# An antibody Fv against the sulfurtransferase TusA

The target is TusA from Alphaproteobacteria: MSETADIYDLRGLNCPLPVLKAKRRLADMAVGSQLWLETTDPLAVIDIPAFCQDAGHRLVETKAVEGGHRFLIERAG

The starting Fv has these variable domains: VH: DVQLKQSGSSLVQPSQSLSVTCTVSGFSLTRNPVHWVRQSPGKGLEWLGVIDNQGEVYYNAAFISRLSITKDNSKSQVFFKMNSLQARDTAIYYCARILIYSPGEPYFDYWGQGTSVTVSS VL: DIQVTQTPSSLSASLGGKVTITCKTSQDIKKKVAWYQHKPGKGPRLLIHYASTLLPGIPSRFSGSGSGRDYSFSISNLEPEDIATYYCLQHRDLLTFGGGTKLEIK

Folding the sequences together gives this model.
């Protein structure tokens, strides 16, 4: 996994905020850069992959963690 | 326990601004978003916007040009301001902690008591 | 923006009867619809989330269903305390309430 990618803490947030916040953060990042999202929303395992597909970003890794999931996303242009 | 208490009712002249303060207790603004919703005779419930745990705001597109939501985490207060009010803005304005899905919680929503706003002609 | 069309705008029904309210959306909202009851002088009360899941303490005579762009909410065995205005709320992208349905008992 990329140990240098920032972790964006989205724990405690429910739909639609995890995707809205991820979308805004990724839009301000350089193409090819990577971001970890940390979530607790049970719907994030559906919503984050769908967002990546719709926006054309690459979902590099999904990792189960205590209380939720982390998602490594690579910004595409 | 969880409470949202709003500033009182207002009579507002056309084109003036509305300011409502929502004071929360029983939860932290650094971990919980706060939403604003109004109820009007003509349109029922309308979602206006949200300020999230980190202070980012998302607005209903119909209101974005005249709406400002801010907060002071240390005072547990959220501030709602809407400019250029007209008669159609006569409504009851609510702040709310809306948590439509949250595992382990028996109730998902907490609403303020509402602030009645009348825009005179 | 996701548009929500709620029908009908008002209903009149008898005690013990059944009513059904529908919400249609401009996009597939993946069951991210909630149903609220709103009575004068009180804040809105959440009844159903994720299209069909009742909140704890909500009577089973309330029900919801649907998928995609089409969702329904029903109240069976109507009681006097059910007099209220009912709203659907989509939360797939921002939040949007339906126009509401005012329920009266005749």
């Amino acid at each position: 996994m990329s140990e240098t990618a920032d972790i964006y803490d989205l724990r405690g947030l429910n739909c639609p905020l995890p995707v809205l916040k991820a979308k805004r953060r990724l839009a301000d990042m350089a193409v090819g850069s990577q971001l970890w999202l940390e979530t607790t929303d049970p719907l994030a395992v559906i919503d984050i992959p769908a967002f990546c597909q719709d926006a054309g970003h690459r979902l590099v890794e999904t990792k189960a963690v205590e209380g939720g999931h982390r998602f490594l996303i690579e910004r595409a242009g | 326990d969880v409470q949202l208490k709003q500033s009182g009712s207002s009579l507002v002249q056309p084109s003036q601004s509305l300011s409502v303060t929502c004071t929360v207790s029983g939860f932290s603004l650094t971990r919980n978003p706060v939403h604003w919703v109004r109820q009007s005779p003509g349109k029922g419930l309308e979602w206006l916007g949200v300020i999230d745990n980190q202070g980012e705001v998302y607005y209903n597109a119909a209101f974005i040009s005249r709406l400002s939501i801010t907060k002071d985490n240390s005072k547990s207060q959220v501030f709602f301001k809407m400019n250029s009010l007209q008669a159609r803005d006569t409504a009851i304005y609510y702040c709310a902690r809306i948590l439509i899905y949250s595992p382990g919680e028996p109730y998902f929503d907490y609403w303020g008591q509402g602030t009645s706003v009348t825009v005179s002609s | 923006d996701i548009q929500v069309t709620q029908t009908p705008s008002s209903l009149s029904a008898s005690l013990g009867g059944k009513v059904t309210i529908t919400c249609k959306t401009s996009q597939d909202i993946k069951k991210k619809v909630a149903w609220y009851q709103h009575k004068p002088g009180k804040g809105p009360r959440l009844l159903i989330h994720y299209a069909s899941t009742l909140l704890p303490g909500i009577p089973s005579r309330f029900s919801g269903s649907g998928s995609g762009r089409d969702y329904s909410f029903s109240i069976s065995n109507l009681e006097p305390e059910d007099i209220a205005t009912y709203y659907c709320l989509q939360h797939r992208d921002l939040l949007t309430f339906g126009g509401g349905t005012k329920l009266e008992i005749k």

Binder residues carry the prefix HC (heavy chain) or LC (light chain), and unprefixed residues belong to the target. Numbering runs sequentially along each chain, without an antibody numbering scheme. All structures here are modeled, so every effect on binding is a prediction and none is a measurement.

The site spans two helices and the loops leading into them. One side offers L13, N14, C15 and P16, then the helical L17 and L20 and the basic K21 and R24. The other offers T40 and D41, then the helical P42, L43, I46 and D47. CDR-H2 faces the basic side, CDR-H3 reaches N14 and P42, and the light chain covers C15, P16, L20, L43 and D47.

Each variant is compared with the incumbent, the best design so far, which is initially the starting Fv.

## CDR-H2 and the basic helix

With HC E56V/S102A, predicted affinity decreases. HC E56 forms a salt bridge with K21, whereas valine only grazes R24. HC V57 also loses its backbone hydrogen bond to R24, and HC Y58 its contact with K21, and new contacts at T40 and I46 do not compensate. HC 102 has no lasting target contact as serine or alanine, so the CDR-H2 swap is the likelier cause, though it is not isolated.

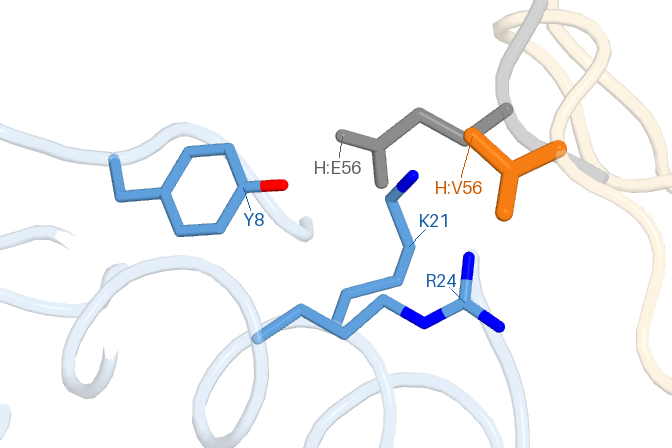
HC E56V beside Y8, K21 and R24, with the old side chain gray, the new one orange and target residues blue. Only one of the repeated predictions is pictured each time, with dashes for its possible hydrogen bonds; the text counts only contacts that most of the models share.

HC E56D/V57T leaves predicted affinity essentially unchanged. Aspartate is shorter than glutamate but still pairs with K21. Threonine keeps the hydrogen bond to R24, as is reasonable for a bond made through the backbone.

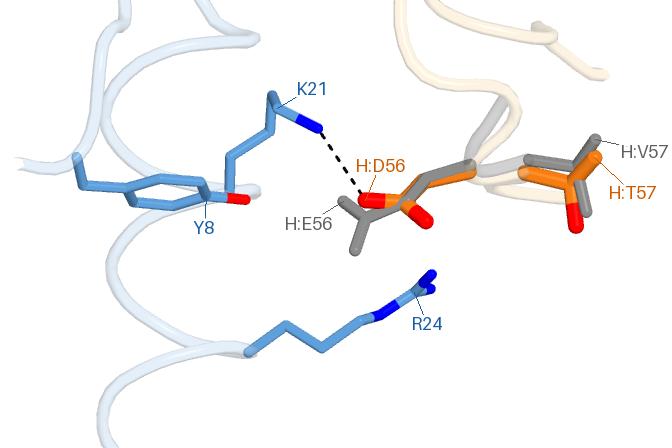
HC E56D/V57T with target Y8, K21 and R24.

The single swap HC E56R decreases predicted affinity sharply. The acid paired with K21 becomes a long cation, and the complex can no longer be modeled reliably. Repulsion from K21 and R24 is the natural inference.

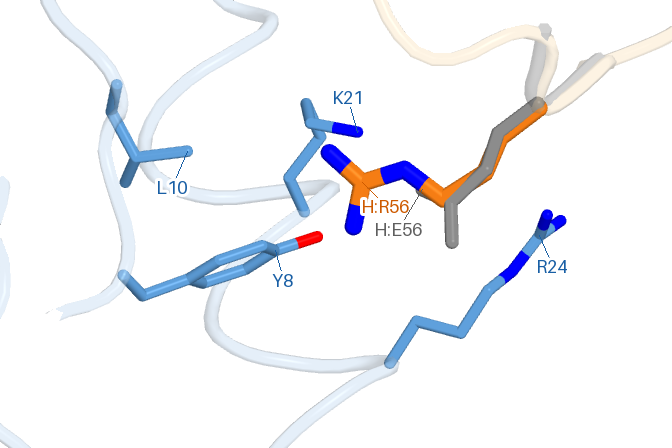
HC E56R, laid onto the incumbent's pose, near Y8, L10, K21 and R24.

For HC Y58R with LC L95I, predicted affinity again decreases steeply. In the incumbent, the HC Y58 ring lies across L17, L20, K21 and R24, and LC L95 rests against P16. The variant has no dependable binding geometry to inspect. Arginine seems ill suited to a surface of leucines and positive charges, but the branched isoleucine may contribute too.

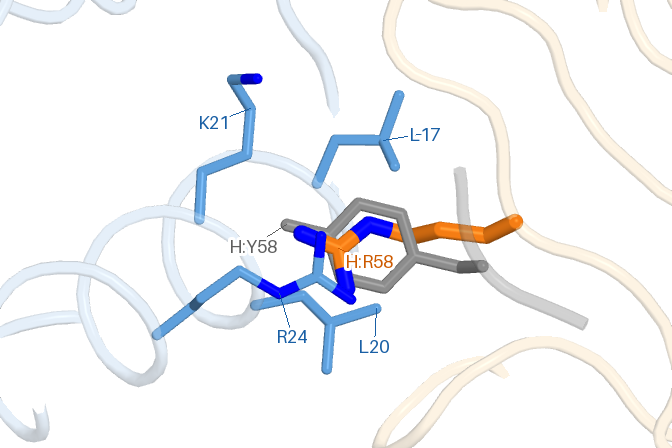
HC Y58R with target L17, L20, K21 and R24.

## The leucines L43, L17 and L20

Predicted affinity decreases with LC Y50R. This CDR-L2 tyrosine sits against L43, which arginine only brushes. A flexible, charged chain probably covers a leucine less well than a flat ring does.

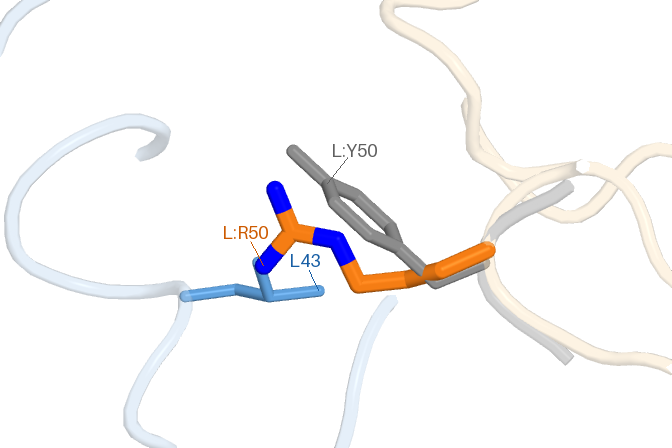
LC Y50R next to target L43.

HC Y58V also brings a decrease in predicted affinity. Valine gives up the ring's contacts with L17, L20 and K21 and keeps just a faint touch on R24. HC V50 now meets L17 and HC L99 makes a backbone hydrogen bond to N14, without making up the difference. Being hydrophobic is apparently insufficient at HC 58 if the side chain cannot span the patch.

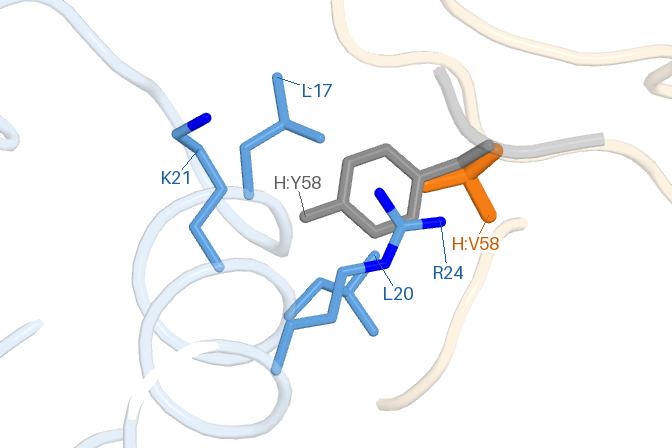
HC Y58V facing L17, L20, K21 and R24.

Pairing HC Y58H with LC L94R holds predicted affinity about level. Histidine covers less than tyrosine, but it retains L20 and hydrogen-bonds to R24. Arginine at LC 94 contacts L20 as leucine does, presumably through its aliphatic stem, and LC Y50 picks up I46. A smaller ring looks tolerable here, although the two swaps could be offsetting each other.

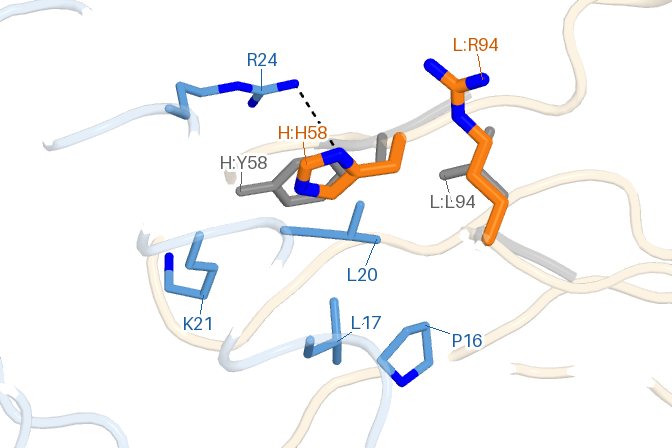
HC Y58H and LC L94R among P16, L17, L20, K21 and R24.

HC E56P/Y58G produces a large decrease in predicted affinity. The acid that pairs with K21 and the ring that spans the helix disappear together, and the model yields no trustworthy complex. Proline restricts the backbone and glycine loosens it, so CDR-H2 may also change shape. These effects cannot be separated.

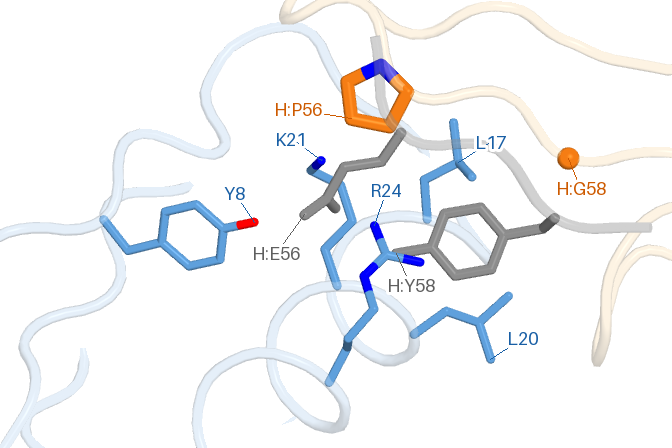
HC E56P/Y58G with target Y8, L17, L20, K21 and R24.

## Around K21, N14 and P42

With HC D52L/Y101E, predicted affinity decreases greatly. In the incumbent, HC D52 lies against K21 and forms a salt bridge with it, while HC Y101 in CDR-H3 contacts P42 and makes a backbone hydrogen bond to N14. The variant's placement on the target is too uncertain to interpret. Leucine cannot pair with lysine, and glutamate brings negative charge near D41, so either swap could be responsible.

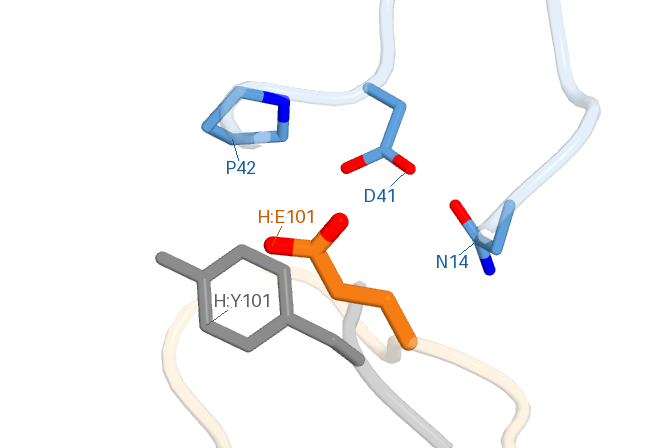
HC Y101E near N14, D41 and P42.

HC E56S makes no appreciable difference to predicted affinity. Serine has only glancing contact with K21 and R24, and HC Y58 loses K21, while HC Y101 gains T40 and LC Y50 gains I46. The salt bridge from HC 56 therefore appears dispensable. The valine variant shows similar shifts but also loses the HC V57 hydrogen bond to R24. Serine preserves that bond, which may explain the different outcomes.

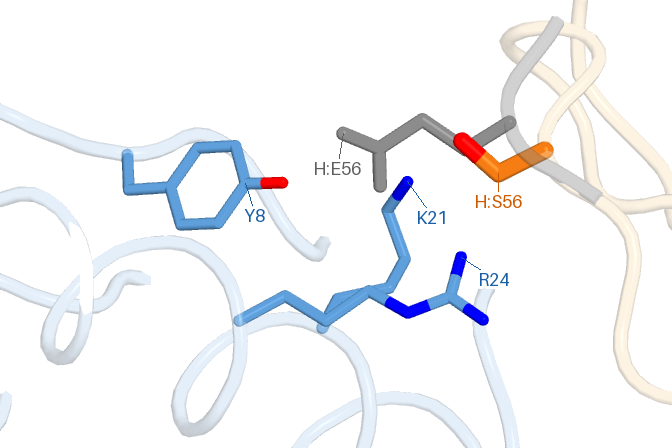
HC E56S with target Y8, K21 and R24.

Swapping in HC Y101L decreases predicted affinity. Leucine loses both the P42 contact and the backbone hydrogen bond, and it merely skims N14. HC S102 takes up contact with P42, but is probably a poor substitute, since aromatic rings stack well against proline.

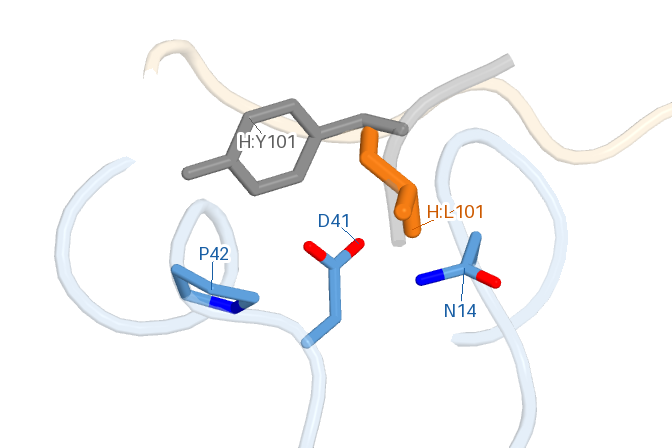
HC Y101L beside N14, D41 and P42.

Predicted affinity likewise decreases for HC L99A/Y101R. Alanine drops the marginal contact of HC L99 with N14. Arginine lies along N14 and hydrogen-bonds to it, leaving P42 to HC S102 and HC E105. Alanine's share in the result is unknown, but both this variant and HC Y101L are consistent with P42 preferring an aromatic partner.

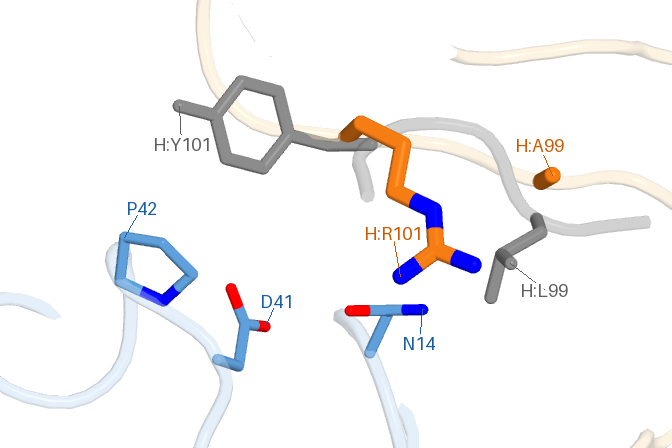
HC L99A/Y101R with target N14, D41 and P42.

HC D52Q on its own causes a severe decrease in predicted affinity. Glutamine remains polar, but it is longer than aspartate and cannot form the salt bridge to K21, and the modeling fails to settle on a complex. Together with the leucine variant, this suggests that HC 52 needs the charge, the compact size, or both. The two acids facing K21 are thus unequal, since HC E56 can give way to serine.

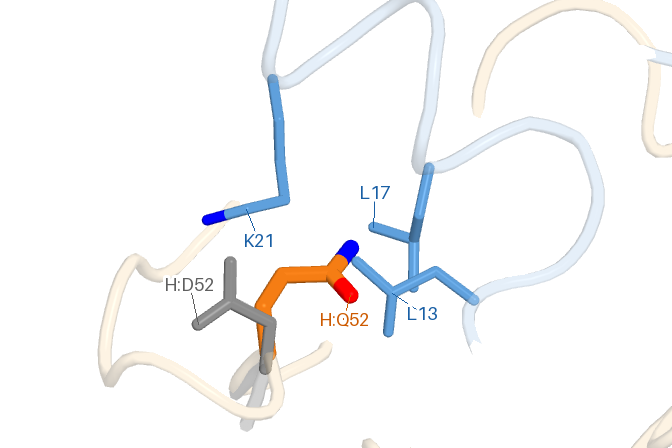
HC D52Q, laid onto the incumbent's pose, near L13, L17 and K21.

## From CDR-H2 across to CDR-L1

HC Y58F increases predicted affinity, and this variant becomes the incumbent. Phenylalanine keeps the ring's contacts with L17, L20, K21 and R24. Nearby, HC Q54 gains a hydrogen bond to the D9 backbone, while HC E56 hydrogen-bonds to Y8 and settles against R24. The tyrosine hydroxyl has no evident partner on the target, so removing it may ease burial of the ring and let the loop sit closer.

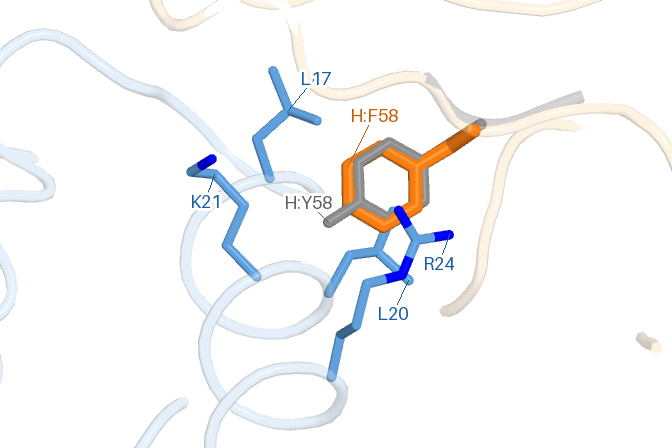
HC Y58F against L17, L20, K21 and R24.

Adding HC V57T/F108V increases predicted affinity further, and both swaps are carried forward. Threonine maintains the backbone hydrogen bond to R24, and HC 108 in CDR-H3 has no persistent target contact before or after. The changes lie elsewhere: HC V50 meets L17, HC Y107 hydrogen-bonds to D41 and LC Y50 reaches I46, while the new bonds to Y8 and D9 are lost. The swapped residues' own contacts do not explain the gain. A smaller HC 108 might let CDR-H3 shift, but neither swap is tested alone.

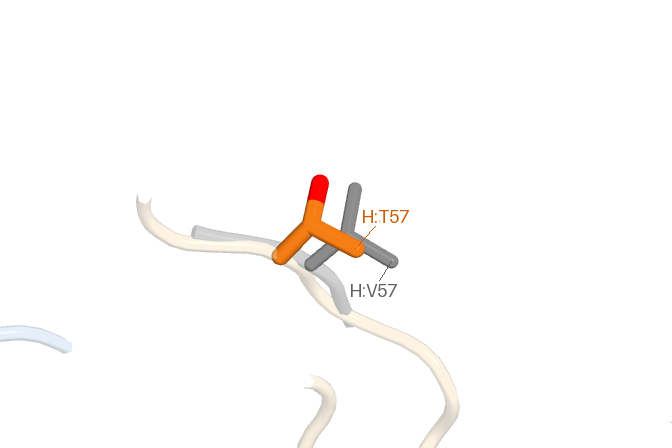
HC V57T, with no target residue near enough to be drawn.

On that background, HC G104D with LC K32M increases predicted affinity and takes over as the incumbent. LC K32 in CDR-L1 contacts C15 and L43 and forms a salt bridge with D47. Methionine gives up L43 and the salt bridge and instead lies against C15, I46 and D47, while LC H91 gains a hydrogen bond to the C15 backbone. A flexible nonpolar chain plausibly suits this partly hydrophobic spot. HC 104 makes no stable target contact in either form, but an indirect effect on CDR-H3 cannot be excluded.

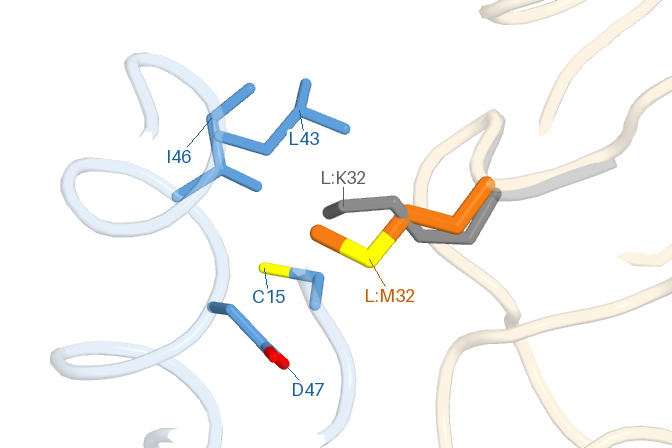
LC K32M with target C15, L43, I46 and D47.

## The whole interface

That last incumbent is the best design overall: VH: DVQLKQSGSSLVQPSQSLSVTCTVSGFSLTRNPVHWVRQSPGKGLEWLGVIDNQGETFYNAAFISRLSITKDNSKSQVFFKMNSLQARDTAIYYCARILIYSPDEPYVDYWGQGTSVTVSS VL: DIQVTQTPSSLSASLGGKVTITCKTSQDIKKMVAWYQHKPGKGPRLLIHYASTLLPGIPSRFSGSGSGRDYSFSISNLEPEDIATYYCLQHRDLLTFGGGTKLEIK

It carries HC V57T/Y58F/G104D/F108V and LC K32M. Its predicted affinity is far higher than that of the starting Fv, and its interface is modeled with confidence.

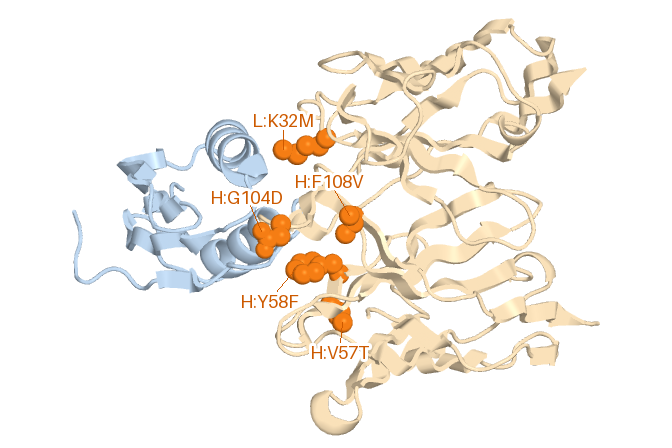
The final complex, with the target pale blue, the binder pale orange and side chains that differ from the start as orange spheres.

On the basic helix, the predictions favor aspartate at HC 52 for K21 and a ring at HC 58 across L17, L20, K21 and R24, with phenylalanine the best of those tried. HC 56 can be acidic or small and polar; in the best design its glutamate pairs with both K21 and R24. HC 57 binds R24 through its backbone and accepts valine or threonine.

On the other side, they favor tyrosine at HC 101 against P42 and at LC 50 against L43 and I46. Methionine at LC 32 is favored with less certainty, because it arrives with another swap. Supporting contacts, not probed individually, include HC Y107 with D41, LC H91 with C15, LC L95 with P16 and the salt bridge from LC R92 to D54.

The predictions argue against adding positive charge opposite K21 and R24, replacing the aspartate at HC 52 with a neutral residue, and trading the rings at HC 58, HC 101 or LC 50 for aliphatic or charged side chains.